The target is an acetyltransferase (GNAT) domain-containing protein from Polaribacter.

Target sequence: MIVKAVISDAEKLSEIAMQSKAVWGYSNDGLETWREDLTITPKIFDENYICKYVLDSKIVGFYVLNNSNLDVYILEFLFIDPNYIEKGIGHELLLNAIAISKKAKRLQVLSDPNAEAFYTKYGFKVIDNIKSSIPGRLLPKMELQLR

Starting binder sequence: QNYFADFDLQNATDEDREKLIELLAEFADELSEEEVEDLEEIFEEFSTQALFAIFVPDAGEGGGDKESYVRAFRRIIEIFKNN

This is the structural model for those sequences.
Amino acid sequence: MIVKAVISDAEKLSEIAMQSKAVWGYSNDGLETWREDLTITPKIFDENYICKYVLDSKIVGFYVLNNSNLDVYILEFLFIDPNYIEKGIGHELLLNAIAISKKAKRLQVLSDPNAEAFYTKYGFKVIDNIKSSIPGRLLPKMELQLR
Amino acid sequence: QNYFADFDLQNATDEDREKLIELLAEFADELSEEEVEDLEEIFEEFSTQALFAIFVPDAGEGGGDKESYVRAFRRIIEIFKNN
Repeated sequence: MIVKAVISDAEKLSEIAMQSKAVWGYSNDGLETWREDLTITPKIFDENYICKYVLDSKIVGFYVLNNSNLDVYILEFLFIDPNYIEKGIGHELLLNAIAISKKAKRLQVLSDPNAEAFYTKYGFKVIDNIKSSIPGRLLPKMELQLR
Repeated sequence: QNYFADFDLQNATDEDREKLIELLAEFADELSEEEVEDLEEIFEEFSTQALFAIFVPDAGEGGGDKESYVRAFRRIIEIFKNN
């Protein structure tokens, strides 16, 4: 069941984000570099639309959607608890995020390279490659035309 | 029968959109009049790319047959009504 997240969820959402990144084989030192960027703060709740996936009374995934630009929504985060992958949770979260974005013209995501195939499956197209904090590593910026 | 087997969502066209609309019409007897009206509004609001992004992968997980598309149509209606 997908429902709007509340500020008291912030610590758990941050844990899921870190755990999800850890699955891709990043070192512990690399993960600590990203901890600040992956911490879900009250400011993030103030500036974004956040939904969580609840299964068996547990938060097992979430997304963060920025709708401050009326024409271009940005899917800032989409993370799934690693113990719950391959259960269709990412599909349902993305479907929900696309539907919530119905007022926008375009939905963008700055994807982890490991997630590019997931977004490509839904028709997102790479429109740019953005420098990451890791030298020589590029992040695909992807877009789905909505309207 | 899988209505969009091997479909390339990266290159969905207006002709492909018409096929999806024809499925809505073909499946209308499985849907209430209100559900059909809700879907018609959704089809008017979204681009071809968005319609395919929300319906085709979802129906494809269920085999891409009539029942899978009816389920996908109802899922999006529910999301829209609750948001």

All structures and outcomes here come from computation, not from an assay.

The first mutant puts tryptophan in place of binder Phe46, a loop residue resting against target Lys102. Predicted binding is weaker. The indole also reaches target Leu146, but binder Glu61 loses its salt bridge to target Lys121, and binder Gln10 a hydrogen bond to target Thr120. The larger ring may shift the whole binder.

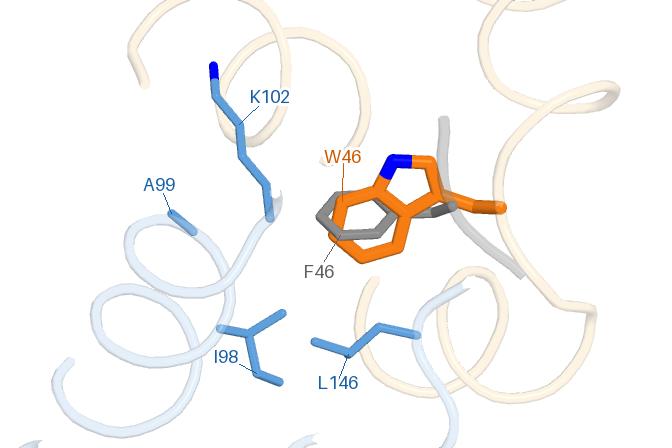
Tryptophan in place of Phe46 near target Lys102 and Leu146, with the old side chain gray, the new one orange and target residues blue. Dashes in these pictures mark polar contacts in a single prediction; the text counts only contacts that most of the models share.

Next come methionine in place of Ser47, asparagine in place of Phe80 and tyrosine in place of Asn83. The serine hydrogen-bonds to the backbone of target Gln145 and Leu146, while Phe80 touches target Ala99 and Lys102, and Asn83 target Ile100. Predicted affinity decreases sharply, and no reliable complex emerges. Losing the hydroxyl or the aromatic ring could each be responsible.

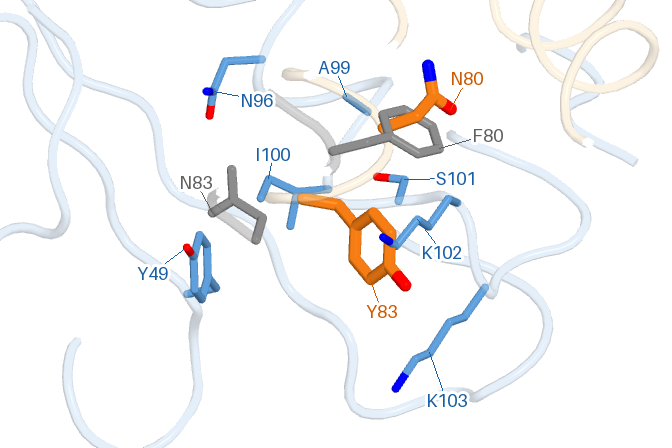
Tyrosine in place of Asn83 and asparagine in place of Phe80, near target Ala99, Ile100 and Lys102.

Valine in place of Ile79 shortens a side chain in the binder's fourth helix that contacts target Leu95. The substitution is computed to be favorable, and this mutant becomes the working design. Valine meets target Leu95, Ile98 and Ala99, and binder Glu45 gains a salt bridge to target Arg147. One methyl fewer probably lets the helix settle against this hydrophobic patch.

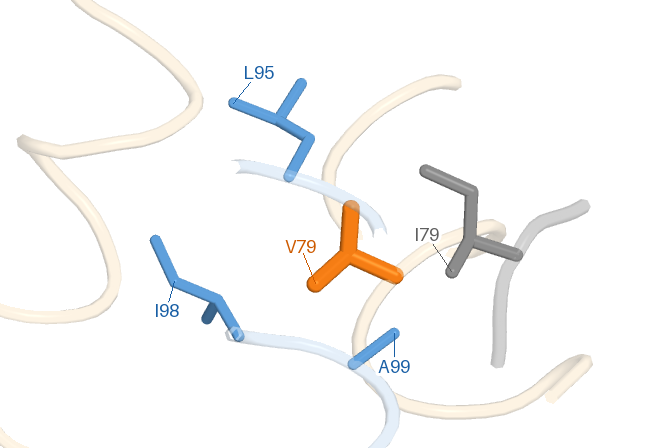
Valine in place of Ile79, with target Leu95, Ile98 and Ala99.

On the same helix, valine goes in place of Arg75, which pairs with target Glu92 and lies against Leu95. Predicted binding is far weaker, with no dependable pose. Valine likely lacks both the charge and the reach this site suits.

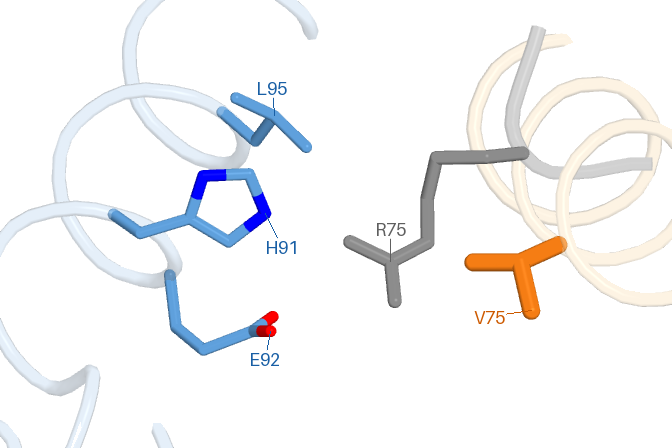
Valine in place of Arg75, with target His91, Glu92 and Leu95.

The next mutant has leucine in place of Phe46, aspartate in place of Ala53 and glutamine in place of Asp58. Phe46 now touches target Lys102 and Arg147, Ala53 meets target Tyr122 and Leu144, and Asp58 grazes target His91. The calculation strongly disfavors the set and cannot place the binder confidently. A carboxylate against nonpolar neighbors at 53 is one plausible cause.

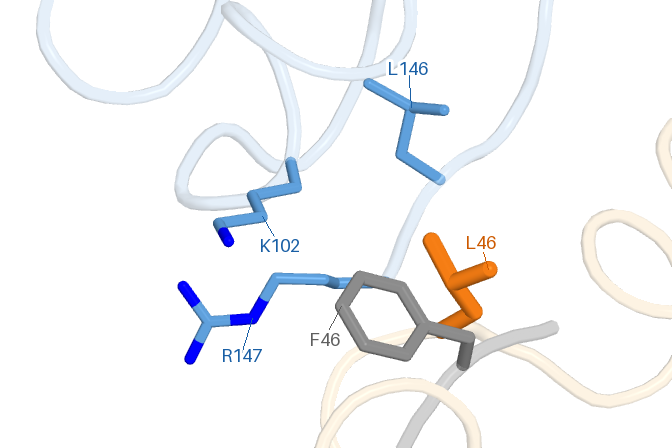
Leucine in place of Phe46, with target Lys102, Leu146 and Arg147.

Alanine in place of Leu9 comes with aspartate in place of Gln10 and isoleucine in place of Val79. Leu9 covers target Tyr122 and Gly123, Gln10 hydrogen-bonds to the backbone of target Thr120, Phe124 and Lys125, and Val79 occupies the Leu95 patch. Predicted affinity decreases. Alanine only brushes Gly123, aspartate merely leans on Lys125, and isoleucine moves toward target Glu92 and Asn96. Any of these could contribute.

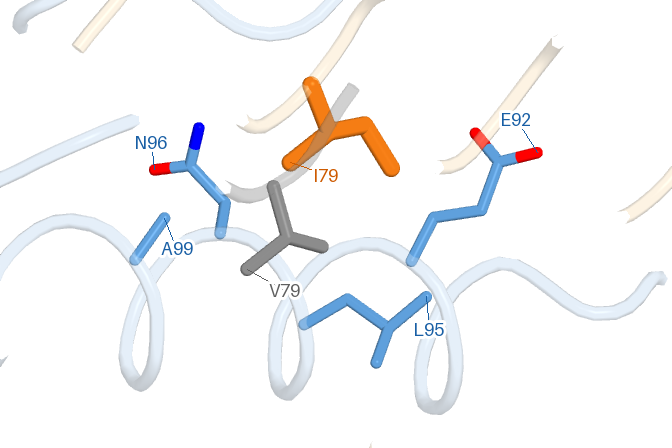
Isoleucine in place of Val79, with target Glu92, Leu95, Asn96 and Ala99.

Another mutant combines glutamate in place of Ala5, which has no steady target contact, with glutamate in place of the hydrogen-bonding Gln10 and isoleucine in place of Val79 on the patch. This is predicted to weaken binding. Glu5 stays unengaged, and Ile79 misses target Ile98. Glu10 keeps the backbone bond to target Lys125 but loses those to Thr120 and Phe124, probably because a carboxylate cannot donate to backbone carbonyls. Restoring isoleucine may account for part of the decline.

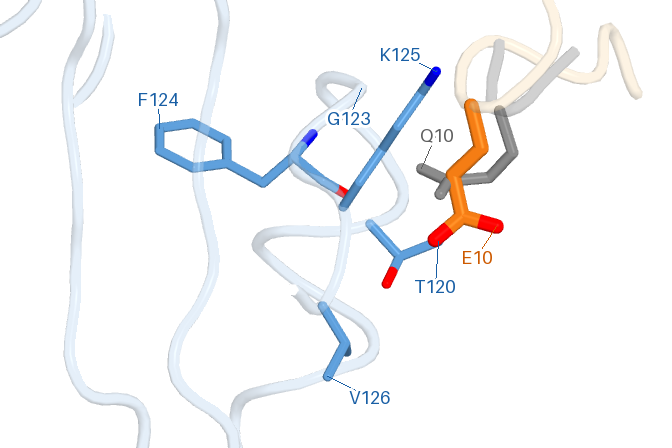
Glutamate in place of Gln10, with target Thr120, Phe124 and Lys125.

Tyrosine in place of Phe46, beside target Lys102 and Arg147, is paired with glutamine in place of Lys81, which skims Lys102. Predicted binding is about the same, and neither is kept. Tyrosine adds hydrogen bonds to Arg147 and the Lys102 backbone. Gln81 bonds to Lys102 through the main chain, but binder Asn83 loses such a bond, perhaps offsetting the gains.

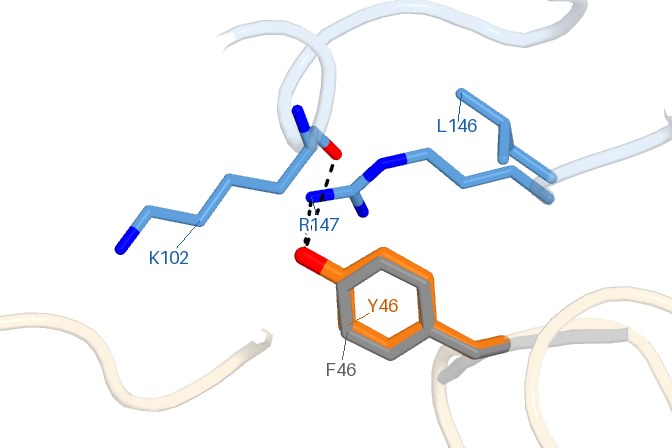
Tyrosine in place of Phe46, with target Lys102, Leu146 and Arg147.

Tryptophan then goes in place of both Phe46 and Ala50, with glutamine in place of Lys81. Ala50 sits against target Leu146, and the other two border Lys102. The combination is computed to be highly unfavorable and yields no trustworthy pose. The other two substitutions were milder in earlier mutants, so crowding at 50 is the likeliest explanation.

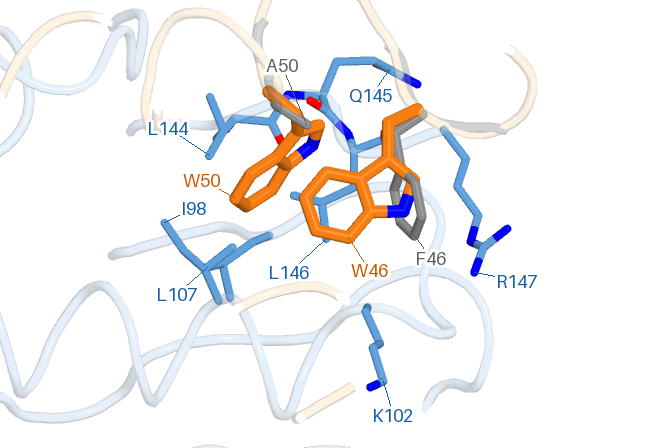
Tryptophan in place of Ala50 and Phe46, near target Lys102, Leu144 and Leu146.

Isoleucine in place of Leu9, on target Tyr122 and Gly123, accompanies threonine in place of Asp58, at the edge of target His91. Predicted affinity increases, and both enter the working design. Ile9 keeps the same partners, Thr58 has no steady contact, and binder Gln10 now lies against target Phe124. A better-seated loop or the removal of a little-used charge might help, but the contacts do not settle which.

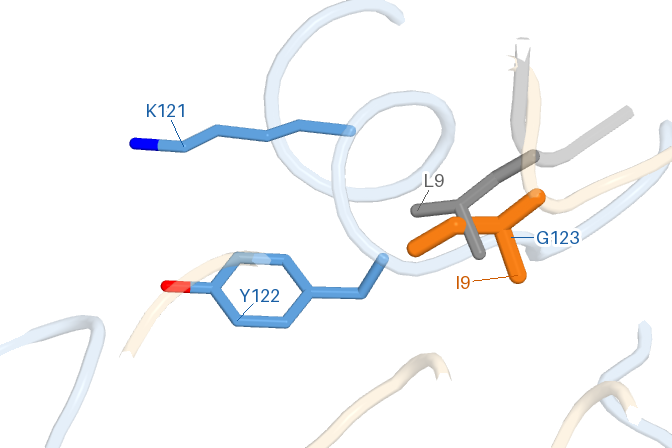
Isoleucine in place of Leu9, with target Lys121, Tyr122 and Gly123.

The following mutant carries asparagine in place of Gln10, glutamate in place of Phe46 and phenylalanine in place of Ile54. The old residues engage, respectively, target Gly123 to Lys125, Lys102 with Arg147, and Leu95 with Ile98. Predicted binding is much weaker, and the pose is uncertain. A shorter amide, a lost ring and added bulk are all possible causes.

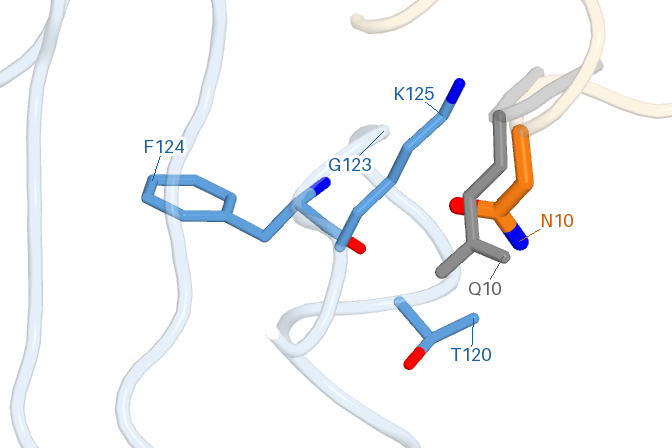
Asparagine in place of Gln10, with target Thr120, Gly123, Phe124 and Lys125.

Histidine in place of Asn82 alters a residue that only grazes target Lys102. Predicted affinity is essentially unchanged, and the asparagine stays. Histidine makes the same glancing contact, suggesting a peripheral position.

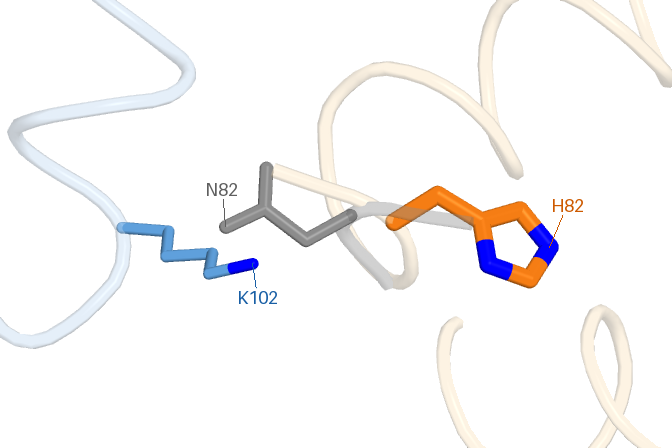
Histidine in place of Asn82, with target Lys102.

Tyrosine in place of Phe46, against target Lys102 and Arg147, now appears alone. The calculation is indifferent, so the working design stands. The hydrogen bonds to both residues return, but they may only repay the cost of taking a hydroxyl out of water.

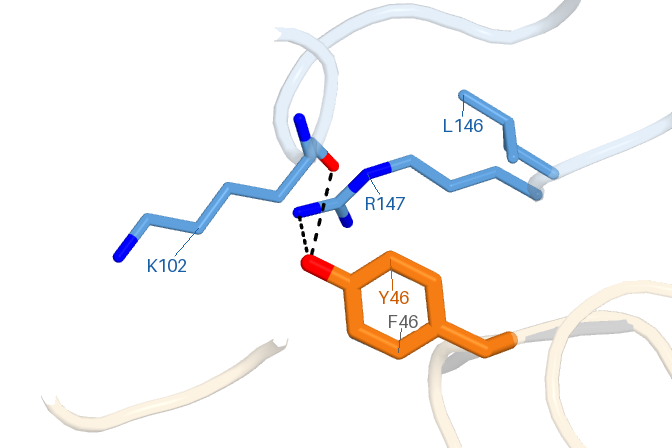
Tyrosine in place of Phe46, beside target Lys102, Leu146 and Arg147.

Histidine in place of Phe46 is joined by leucine in place of Ser47 and glutamate in place of Gln49. Phe46 lies on target Lys102 and Arg147, Ser47 bonds to the backbone of Gln145 and Leu146, and Gln49 brushes Leu144 and Gln145. The set is predicted to weaken binding greatly, leaving no convincing complex. Like methionine earlier, leucine cannot supply serine's side-chain hydrogen bonds, though neither was tested alone.

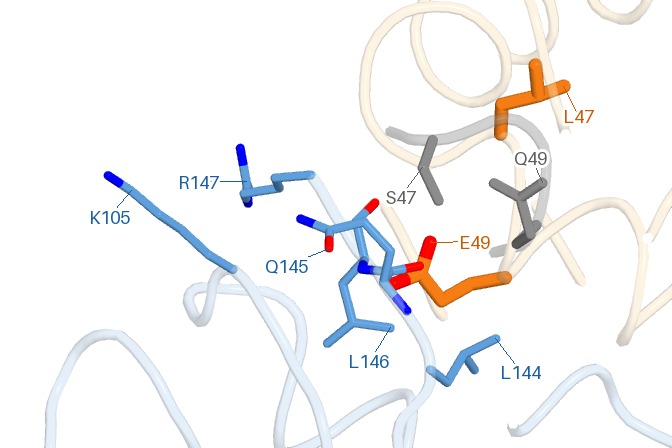
Glutamate in place of Gln49 and leucine in place of Ser47, along target Leu144 to Arg147.

Asparagine in place of Phe80, which now contacts target Ile98, comes with tyrosine in place of Lys81, on the fringe of target Lys102. Predicted affinity decreases steeply. Asn80 makes a backbone bond to Lys102 and Tyr81 stays marginal, while binder Ile54 and Val79 both lose Ile98. The phenyl ring probably helps hold this hydrophobic cluster together.

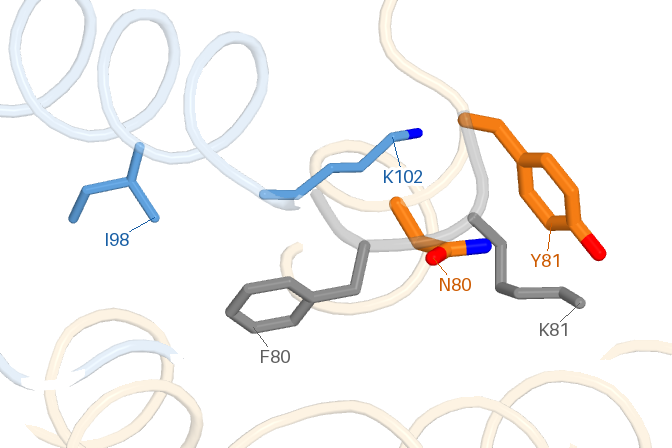
Asparagine in place of Phe80 and tyrosine in place of Lys81, with target Ile98 and Lys102.

Methionine in place of Gln10, the partner of target Gly123 to Lys125, is combined with tryptophan in place of Ala53, next to target Tyr122 and Leu144. The pair is heavily disfavored by the calculation, and no secure pose results. Methionine gives up the amide, and tryptophan may not fit where a methyl group did.

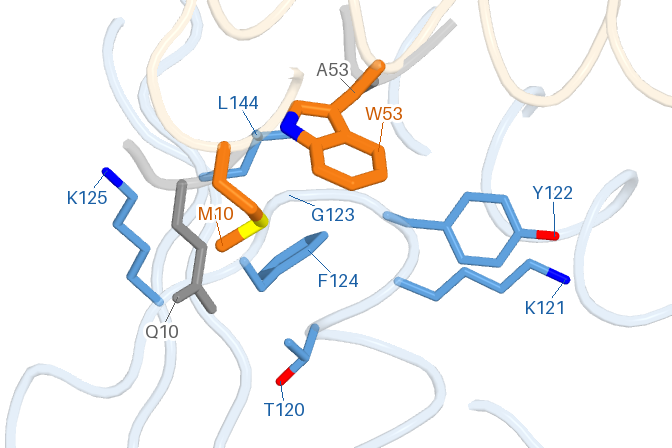
Methionine in place of Gln10 and tryptophan in place of Ala53, near target Tyr122, Phe124 and Leu144.

Lysine in place of Arg75 changes the residue bridging to target Glu92 and touching Leu95. Predicted binding holds level, and arginine is retained. Lysine keeps the Leu95 contact without the salt bridge. Taken with the valine result, this suggests that length or positive charge matters more than that particular ion pair.

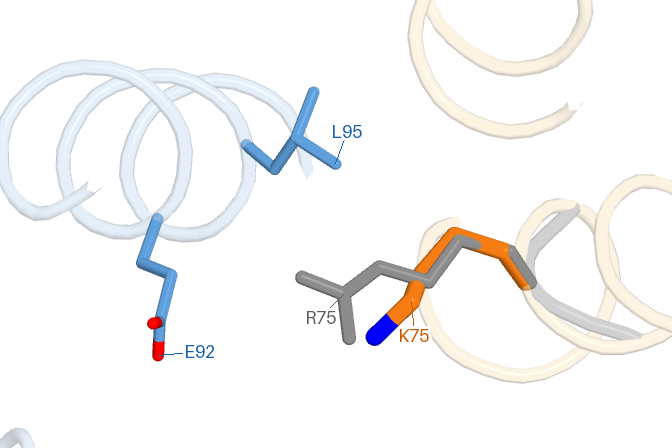
Lysine in place of Arg75, with target Glu92 and Leu95.

Tyrosine in place of Phe46 is then combined with valine in place of Ile54 and glycine in place of Ala72. Phe46 touches target Lys102 and Arg147, Ile54 touches target Leu95 and Ile98, and Ala72 has no steady contact. Predicted binding is stronger, and all three are kept. Tyrosine makes its familiar hydrogen bonds, valine retains only Leu95, and glycine stays off the target. Since tyrosine alone was neutral, the gain probably involves the smaller residues, perhaps through closer seating of the helices.

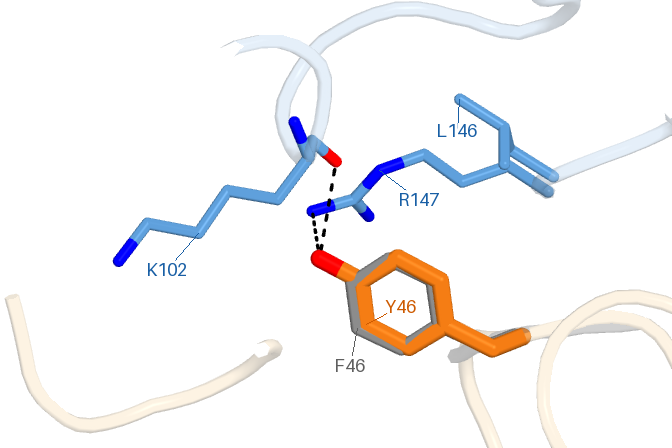
Tyrosine in place of Phe46, next to target Lys102, Leu146 and Arg147.

This last mutant is the best overall, with a confidently modelled interface and far stronger predicted binding than the start. It carries Ile9, Tyr46, Val54, Thr58, Gly72 and Val79.

Final binder sequence: QNYFADFDIQNATDEDREKLIELLAEFADELSEEEVEDLEEIFEEYSTQALFAVFVPTAGEGGGDKESYVRGFRRIIEVFKNN

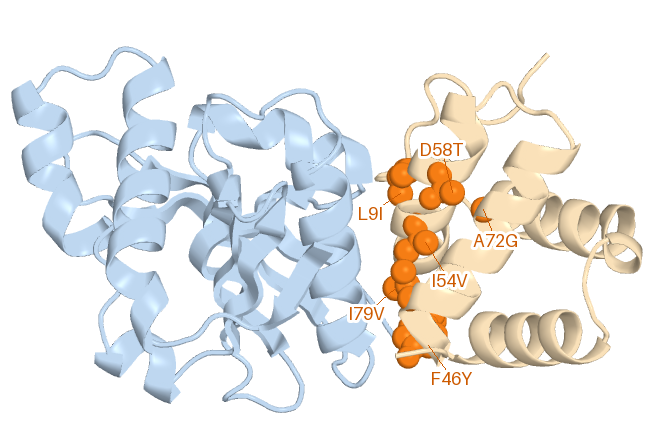
The final complex, with the target pale blue, the binder pale orange and side chains that differ from the start as orange spheres.

The predictions favor compact hydrophobic side chains against target Leu95, Ile98 and Ala99: valine at binder 79 and, less certainly, 54, supported by Phe80. Around target Tyr122, Leu144 and Leu146, they favor isoleucine or leucine at binder 9 and alanine at 50 and 53. Binder Gln10 and Ser47 hydrogen-bond to the target backbone at Phe124 to Lys125 and Gln145 to Leu146, and every mutant replacing either fares worse, though always alongside other substitutions.

Binder position 46 suits phenylalanine or tyrosine against target Lys102 and Arg147, and 75 suits arginine or lysine near Glu92 and Leu95. Binder Glu45 and Glu61 complement target Arg147 and Lys121. The calculations argue against tryptophan at 46 and valine at 75 and, on evidence from combined substitutions, against bulk at 50, 53 or 54, acids at 10 or 53, and asparagine at 80.